A loop proline, with a tyrosine two places before it and a second proline two places after, marked the site addressed on a DUF952 domain-containing protein from Alphaproteobacteria. The binder was a 123-residue nanobody, numbered here sequentially rather than by an antibody scheme. All structures and binding changes came from computational modelling, and none was measured.

Target sequence: MTAVFKILSLDDWADARRAGVVAPAPIDVKDGCIHLSAEDQVLETARLHFAGRDDLVAVEFAAEDFGDALKWEASRGGALFPHLYAPLPASKAIRARRLSRRISGRYELGEVVS

Starting nanobody: QVQLQESGGGLVQAGGSLRLSCAASGRLSSIFVMGWFRQAPGKEREFVTAIMLKSGGANYADSVKGRFTISRDNAKNTAYLQMNSLKPEDTAVYYCAGIPFYTGSGGRPDTYWGQGTQVTVSS

Folding the sequences together gives this model.
């Protein structure tokens, strides 16, 4: 099983569970796909694009659940990132973990919140 | 505001087919995803399928894969659910949903829901 992650605020994750589908970010709308991160990419993504936020979770999914709709495509720095060309159902989430910020400002994966 | 109107529900024998429609009206530029959910008596509403309006990419609950197909007609602002090989366990009220996208300004609107259409599959 290959883990992929969506970074969301706690409020957006709660909304996703109520609605049943993860609402897209503006970049997802612009690019026509849901931007996800591999396990070894999620903390850097949080640092680069979510710096200073204390209200974040990383929501884990299995890449295998999406079949051909999940494509690994080159992005920043030439590394391959998982892009999902289909909606992201909340019901496919494996778990959500808090992204905890250290005093240094670096993120780490924290406790499971759902 | 976005308004959603479902149609096409009804009574059908097991093994039969139905096609549901969901027409969207109002401020449609705010919707990124359209989908279908269903609720059987005494159960929570469950995800059936959804489609990204821009790309046409779709996801399906495991219980309906291979039998149900979602599609959209962006010119008519309508999503369709083709339901084939229906089973009694597909009996439920089917709700269309419109999922707004996040604009970056905060205060994202809630999911838009239709009023539901009954699908009853007799054995």
């Amino acid at each position: 099983m290959t883990a992929v992650f969506k970074i969301l605020s706690l409020d957006d994750w709660a909304d996703a569970r109520r609605a049943g589908v993860v609402a897209p970010a503006p970049i997802d709308v612009k690019d026509g796909c849901i931007h996800l991160s591999a396990e070894d990419q999620v903390l850097e993504t949080a640092r680069l694009h979510f710096a200073g936020r204390d209200d974040l979770v990383a929501v884990e999914f299995a890449a295998e659940d999406f079949g051909d709709a999940l494509k690994w495509e080159a992005s920043r720095g030439g590394a391959l990132f998982p892009h999902l060309y289909a909606p992201l159902p909340a019901s496919k989430a494996i778990r959500a973990r808090r992204l905890s910020r250290r005093i240094s400002g670096r993120y780490e994966l924290g406790e499971v919140v759902s | 505001q976005v308004q959603l109107q479902e149609s096409g529900g009804g009574l059908v024998q097991a093994g039969g087919s139905l096609r549901l429609s969901c027409a969207a009206s109002g401020r449609l530029s705010s919707i990124f995803v359209m989908g279908w959910f269903r609720q059987a008596p005494g159960k929570e509403r469950e995800f059936v399928t959804a489609i990204m309006l821009k790309s046409g990419g779709a996801n399906y609950a495991d219980s309906v894969k291979g039998r149900f197909t979602i599609s959209r007609d962006n010119a008519k602002n309508t999503a369709y659910l083709q339901m084939n090989s229906l089973k009694p366990e597909d009996t439920a009220v089917y709700y269309c949903a419109g999922i707004p996208f996040y604009t970056g300004s905060g205060g994202r609107p809630d999911t838009y829901w239709g009023q539901g259409t009954q699908v009853t599959v007799s054995s």

Initially, the binder's CDR2 lay against the target loop from Y85 to P89, which held that proline, P87, while CDR3 followed the target from V21 to P26. Each design was made from, and compared with, the best so far, termed the reference.

With S55T, in CDR2, predicted binding went up. The serine had only grazed target G32 and Y85, whereas the threonine rested against G32. Glycine leaves its backbone exposed, and the added methyl group probably helped to cover it. This design became the reference.

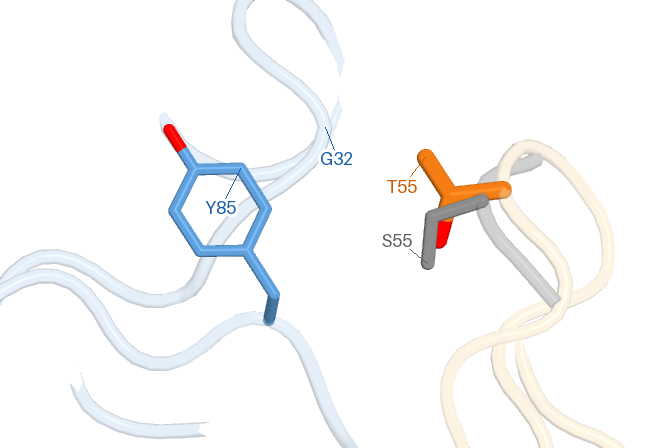
S55T beside target G32 and Y85, with the old side chain gray, the new one orange and target residues blue. Only one of the repeated predictions is pictured each time, with dashes for its possible hydrogen bonds; only those that persist from model to model count as bonds in the text.

When introduced into CDR3, T111F severely impaired predicted binding. The threonine had scarcely reached target A19, and the phenylalanine lay against both A19 and V21. Elsewhere, however, binder K54 lost its hydrogen bond to the backbone of target V29, and binder T55 and F101 lost contact with target G32 and P24, respectively. The ring may have gained its local contacts by shifting the rest of the binder.

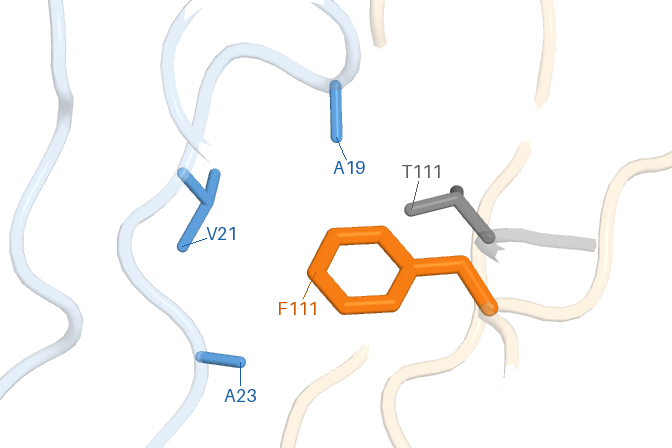
T111F with target A19, V21 and A23.

Swapping in V33L, M52F and I99L, one in each CDR, left a far weaker predicted binder. In the reference, V33 had touched target P24 and P87, M52 had covered target Y85 to P87, and I99 had met target V21 and A23. The variant could not be placed reliably on the target. All three replacements were hydrophobic, which suggested that shape mattered too, but none could be singled out.

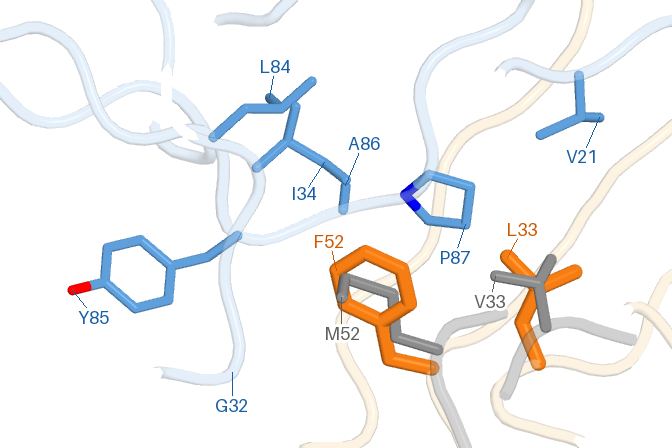
M52F and V33L with target V21, G32, I34 and L84 to P87.

Introducing M52L, I99Q and Y102D greatly decreased the predicted affinity, and again no dependable binding mode emerged. Binder Y102, in CDR3, had lain along target P24 and A25 and formed a backbone-to-backbone hydrogen bond with P24. Aspartate and glutamine brought polar groups to largely nonpolar surfaces, a plausible cost that could not be separated from that of branching at position 52.

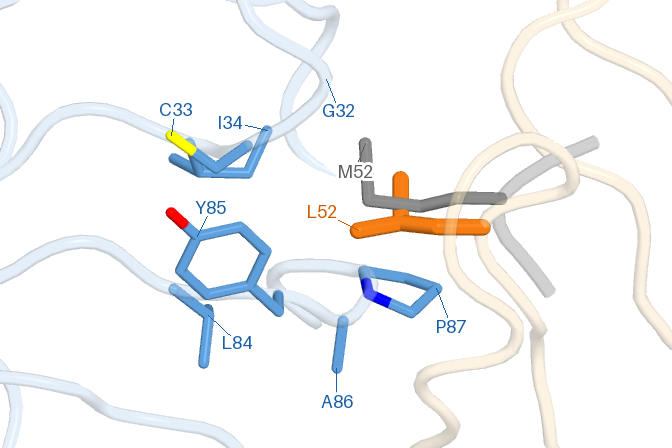
M52L with target G32 to I34 and L84 to P87.

In the mutant carrying A50I, A58F and Y102H, predicted binding was sharply diminished. In CDR2, A50 had sat against target P87, and A58 had brushed target Y85 to P87. Enlarging both may have crowded this loop, although the tyrosine beside target P24 was replaced at the same time. The modelled complex was too uncertain to distinguish these causes.

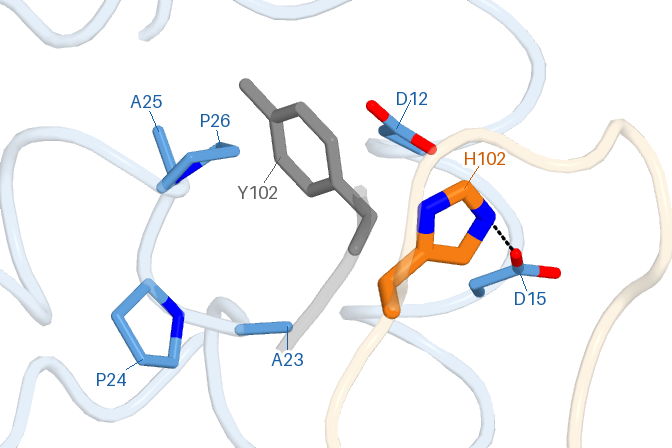
Y102H with target D12, D15 and A23 to P26.

With T103I, in CDR3, predicted binding fell steeply. The threonine had been marginally in touch with target P26, and the isoleucine found no lasting partner. Binder K54 lost a hydrogen bond to the backbone of target K30, and binder T55 left target G32. The added hydrophobicity thus made no new contact, although the size of the loss was not well explained.

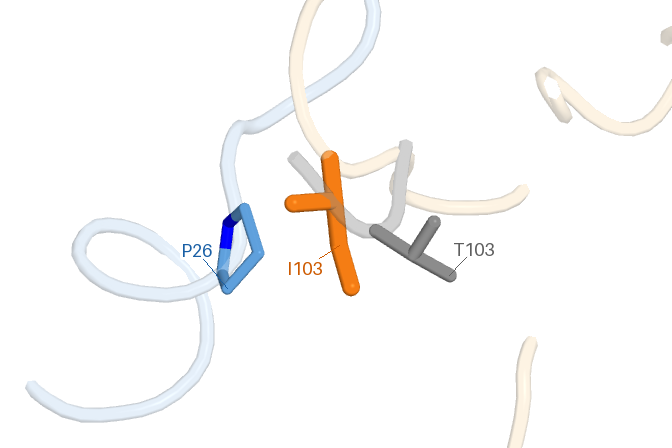
T103I with target P26.

When placed in CDR2, N59W badly impaired predicted binding. The asparagine had formed a hydrogen bond to the backbone of target P87 and rested against P89. With tryptophan, the model found no credible arrangement of the complex. The indole was probably too large to preserve that close polar contact.

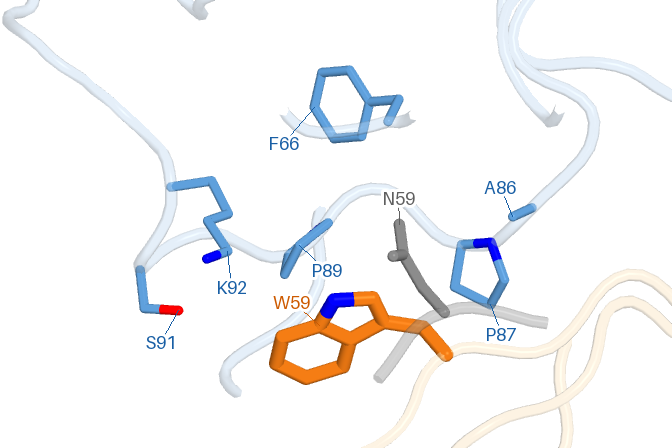
N59W with target F66, A86, P87, P89, S91 and K92.

Swapping in M52W, N59S and I99T produced a stronger predicted binder. W52 kept the methionine's contacts with target A86 and P87, gave up Y85, and extended to P24, D28, G32, C33 and I34. S59 retained the hydrogen bond to the backbone of target P87 and touched both P87 and P89, while T99 still met target V21 and A23. Binder Y102 gained a hydrogen bond to target D12, although K54 lost its bonds to the target backbone and T55 left target G32. The broad indole, bridging several target segments, was an attractive explanation, but no replacement was tested alone. All three entered the reference.

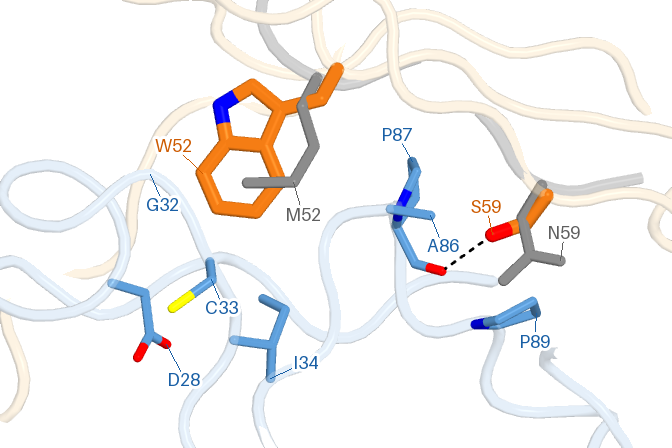
M52W and N59S with target D28, G32 to I34, A86, P87 and P89.

Introducing G57L into CDR2 decreased the predicted affinity. The glycine had skimmed target Y85 to P87, and the leucine settled against Y85. Binder F101 gained contact with target P24, but Y102 lost its backbone hydrogen bond to that residue. This loss, or the reduced backbone freedom in CDR2, may have outweighed the new contacts.

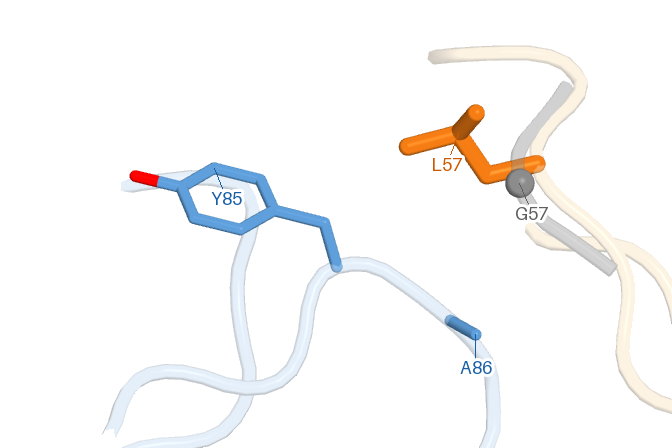
G57L with target Y85 and A86.

In the mutant combining A58Y, F101Y and Y102I, predicted binding was diminished. Y58 remained at the fringe of the target P87 loop, and Y101 touched target V29 much as the phenylalanine had. I102 kept only the contact with target A23, losing the hydrogen bonds to D12 and the P24 backbone. Binder W52 also left target D28, and binder D62 came near the like-charged target D65. Position 102 changed most visibly, but its share of the loss was not isolated.

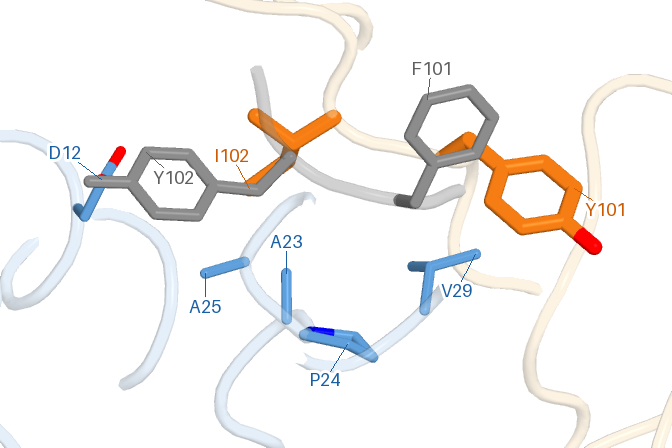
Y102I and F101Y with target D12, A23 to A25 and V29.

With V33E, in CDR1, predicted binding went down. The valine had contacted target P24 and P87, whereas the glutamate reached only P87. Binder W52 and W113 also lost contact with target D28 and A19, respectively. Proline rings offer a carboxylate no hydrogen-bond donor, so the charge was probably poorly accommodated.

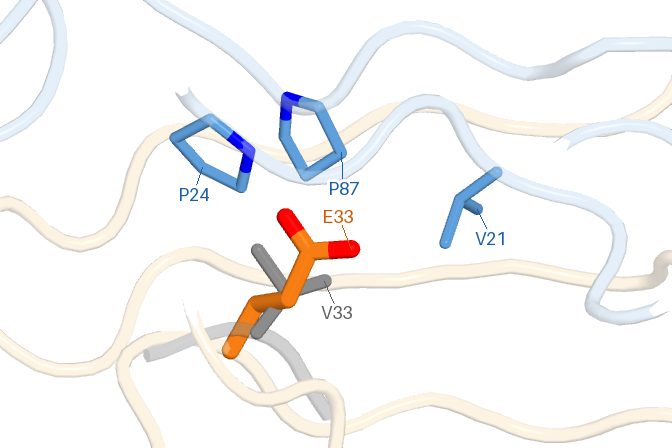
V33E with target V21, P24 and P87.

When introduced together, I51L, S59Q and G106F greatly impaired predicted binding. In the reference, I51 in CDR2 had hardly touched target P87, G106 in CDR3 had made no persistent contact, and S59 had bonded to the P87 backbone. The variant had no reliable placement. Glutamine may have been too long for that bond, though either other replacement could have disturbed its own loop.

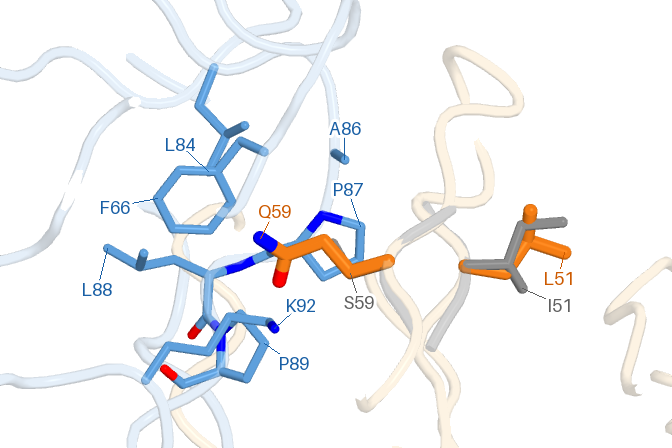
S59Q and I51L, with the variant laid onto the earlier design's pose, beside target F66, L84, A86 to P89 and K92.

Swapping in I31N, in CDR1, gave a stronger predicted binder. The isoleucine had lacked a stable target contact, and the asparagine just reached target V29. Binder K54 regained its hydrogen bond to the V29 backbone and Y102 met target P26, while binder F32 and R108 lost contact with target V29 and D15, respectively. The benefit was probably indirect, with a polar residue at the rim letting nearby loops settle. This design became the reference.

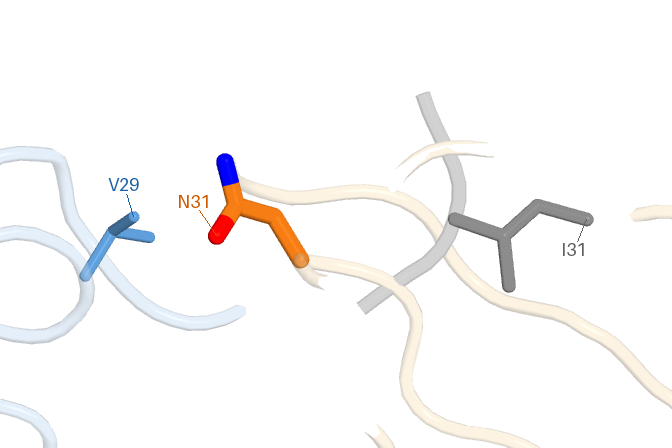
I31N beside target V29, with the old binder laid onto the new pose.

Introducing K54L, S59N and T111F markedly decreased the predicted affinity. L54 could not form the lysine's hydrogen bond to target V29 and only grazed V29 and G32. N59 kept the bond to the target P87 backbone but, unlike serine, did not otherwise rest on that proline. F111 touched target D15 and A19, and binder R108 gained a salt bridge to target D12 and contacts with D11. These additions evidently did not compensate.

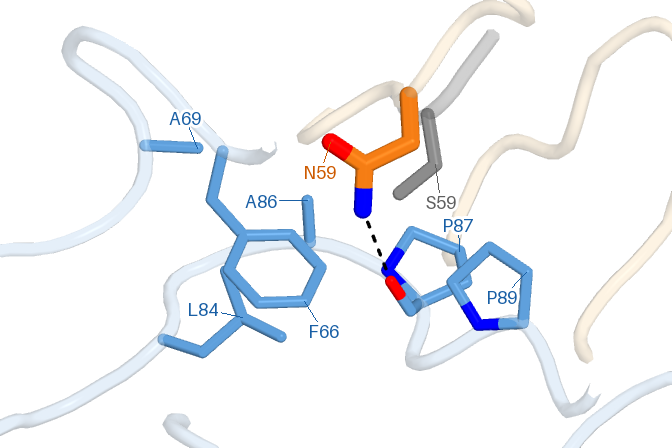
S59N with target F66, A69, L84, A86, P87 and P89.

In the mutant bearing L28I, S59N and T111F, predicted binding was heavily diminished. Binder position 28, in CDR1, had no consistent target contact with either side chain. N59 behaved as before, F111 lay against target A19, and binder T99 lost target V21. Binder R108 paired with target D15 but approached the like-charged R18. Because K54 was retained, its replacement was not needed for a large loss. T111F, already unfavorable alone, was the likeliest cause, although S59N may have contributed.

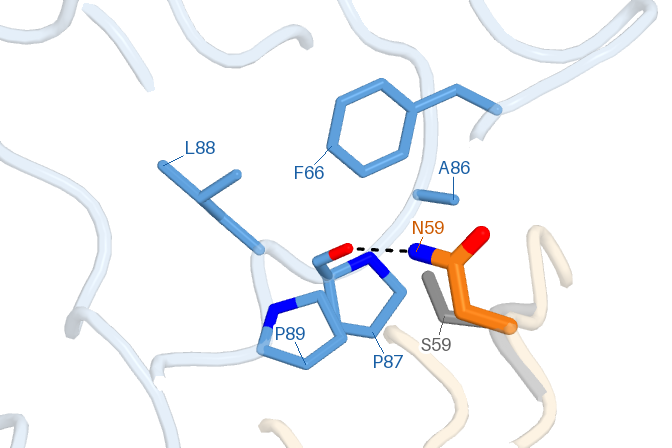
S59N with target F66 and A86 to P89.

With Y102W, predicted binding went down. The tyrosine had touched target P26 and held the backbone hydrogen bond to P24, whereas the tryptophan maintained no target contact. Binder T99 and F101 lost target V21 and V29, respectively, despite new contacts from F101 to target A23 and from R108 to target D15. The larger ring apparently displaced this stretch of CDR3.

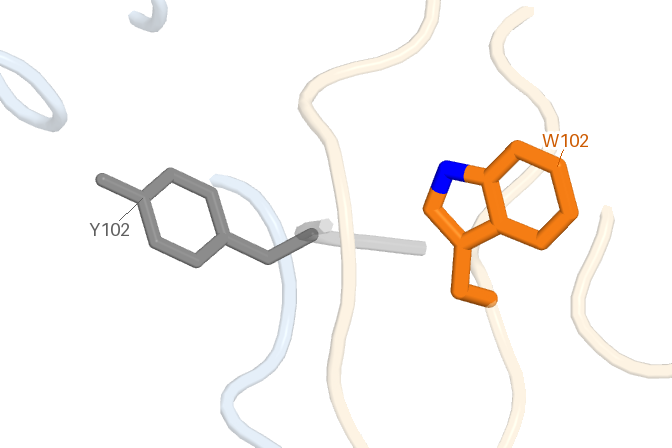
Y102W, with the old binder laid onto the new pose and no target residue near enough to be drawn.

The best design overall carried I31N, M52W, S55T, N59S and I99T. Its interface was modelled with confidence, and its predicted binding was far better than that of the starting nanobody.

Final nanobody: QVQLQESGGGLVQAGGSLRLSCAASGRLSSNFVMGWFRQAPGKEREFVTAIWLKTGGASYADSVKGRFTISRDNAKNTAYLQMNSLKPEDTAVYYCAGTPFYTGSGGRPDTYWGQGTQVTVSS

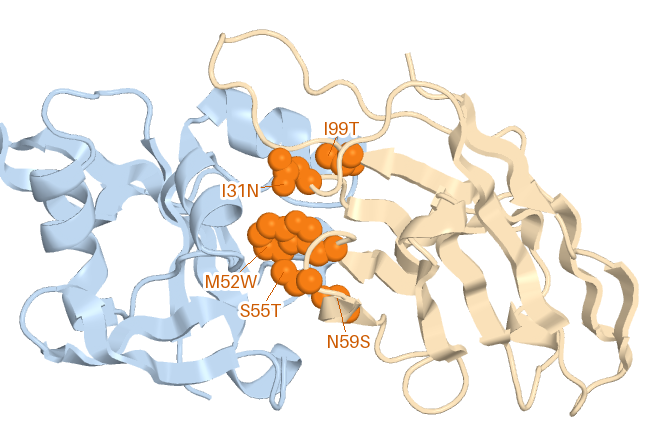
The whole final complex, with the target pale blue, the binder pale orange and side chains differing from the start shown as orange spheres.

Overall, the predictions favored close coverage of the target's prolines, supported by hydrogen bonds to its backbone. Around target P87, the preferred binder had compact nonpolar V33 and A50, a small hydrogen-bonding residue at 59, and a broad W52 reaching target P24 and G32 to I34, although W52 and S59 were only assessed together with T99. Along target V21 to V29, it used a compact T99, an aromatic F101, K54 as a donor to the V29 backbone, and tyrosine at 102, with its backbone bonded to P24. Threonine at 55 and polar asparagine at 31 were each favored individually. The predictions disfavored negative charge at binder position 33, tryptophan at 59 or 102, and larger hydrophobic side chains at the marginal positions 57, 103 and 111, even where these added local contacts.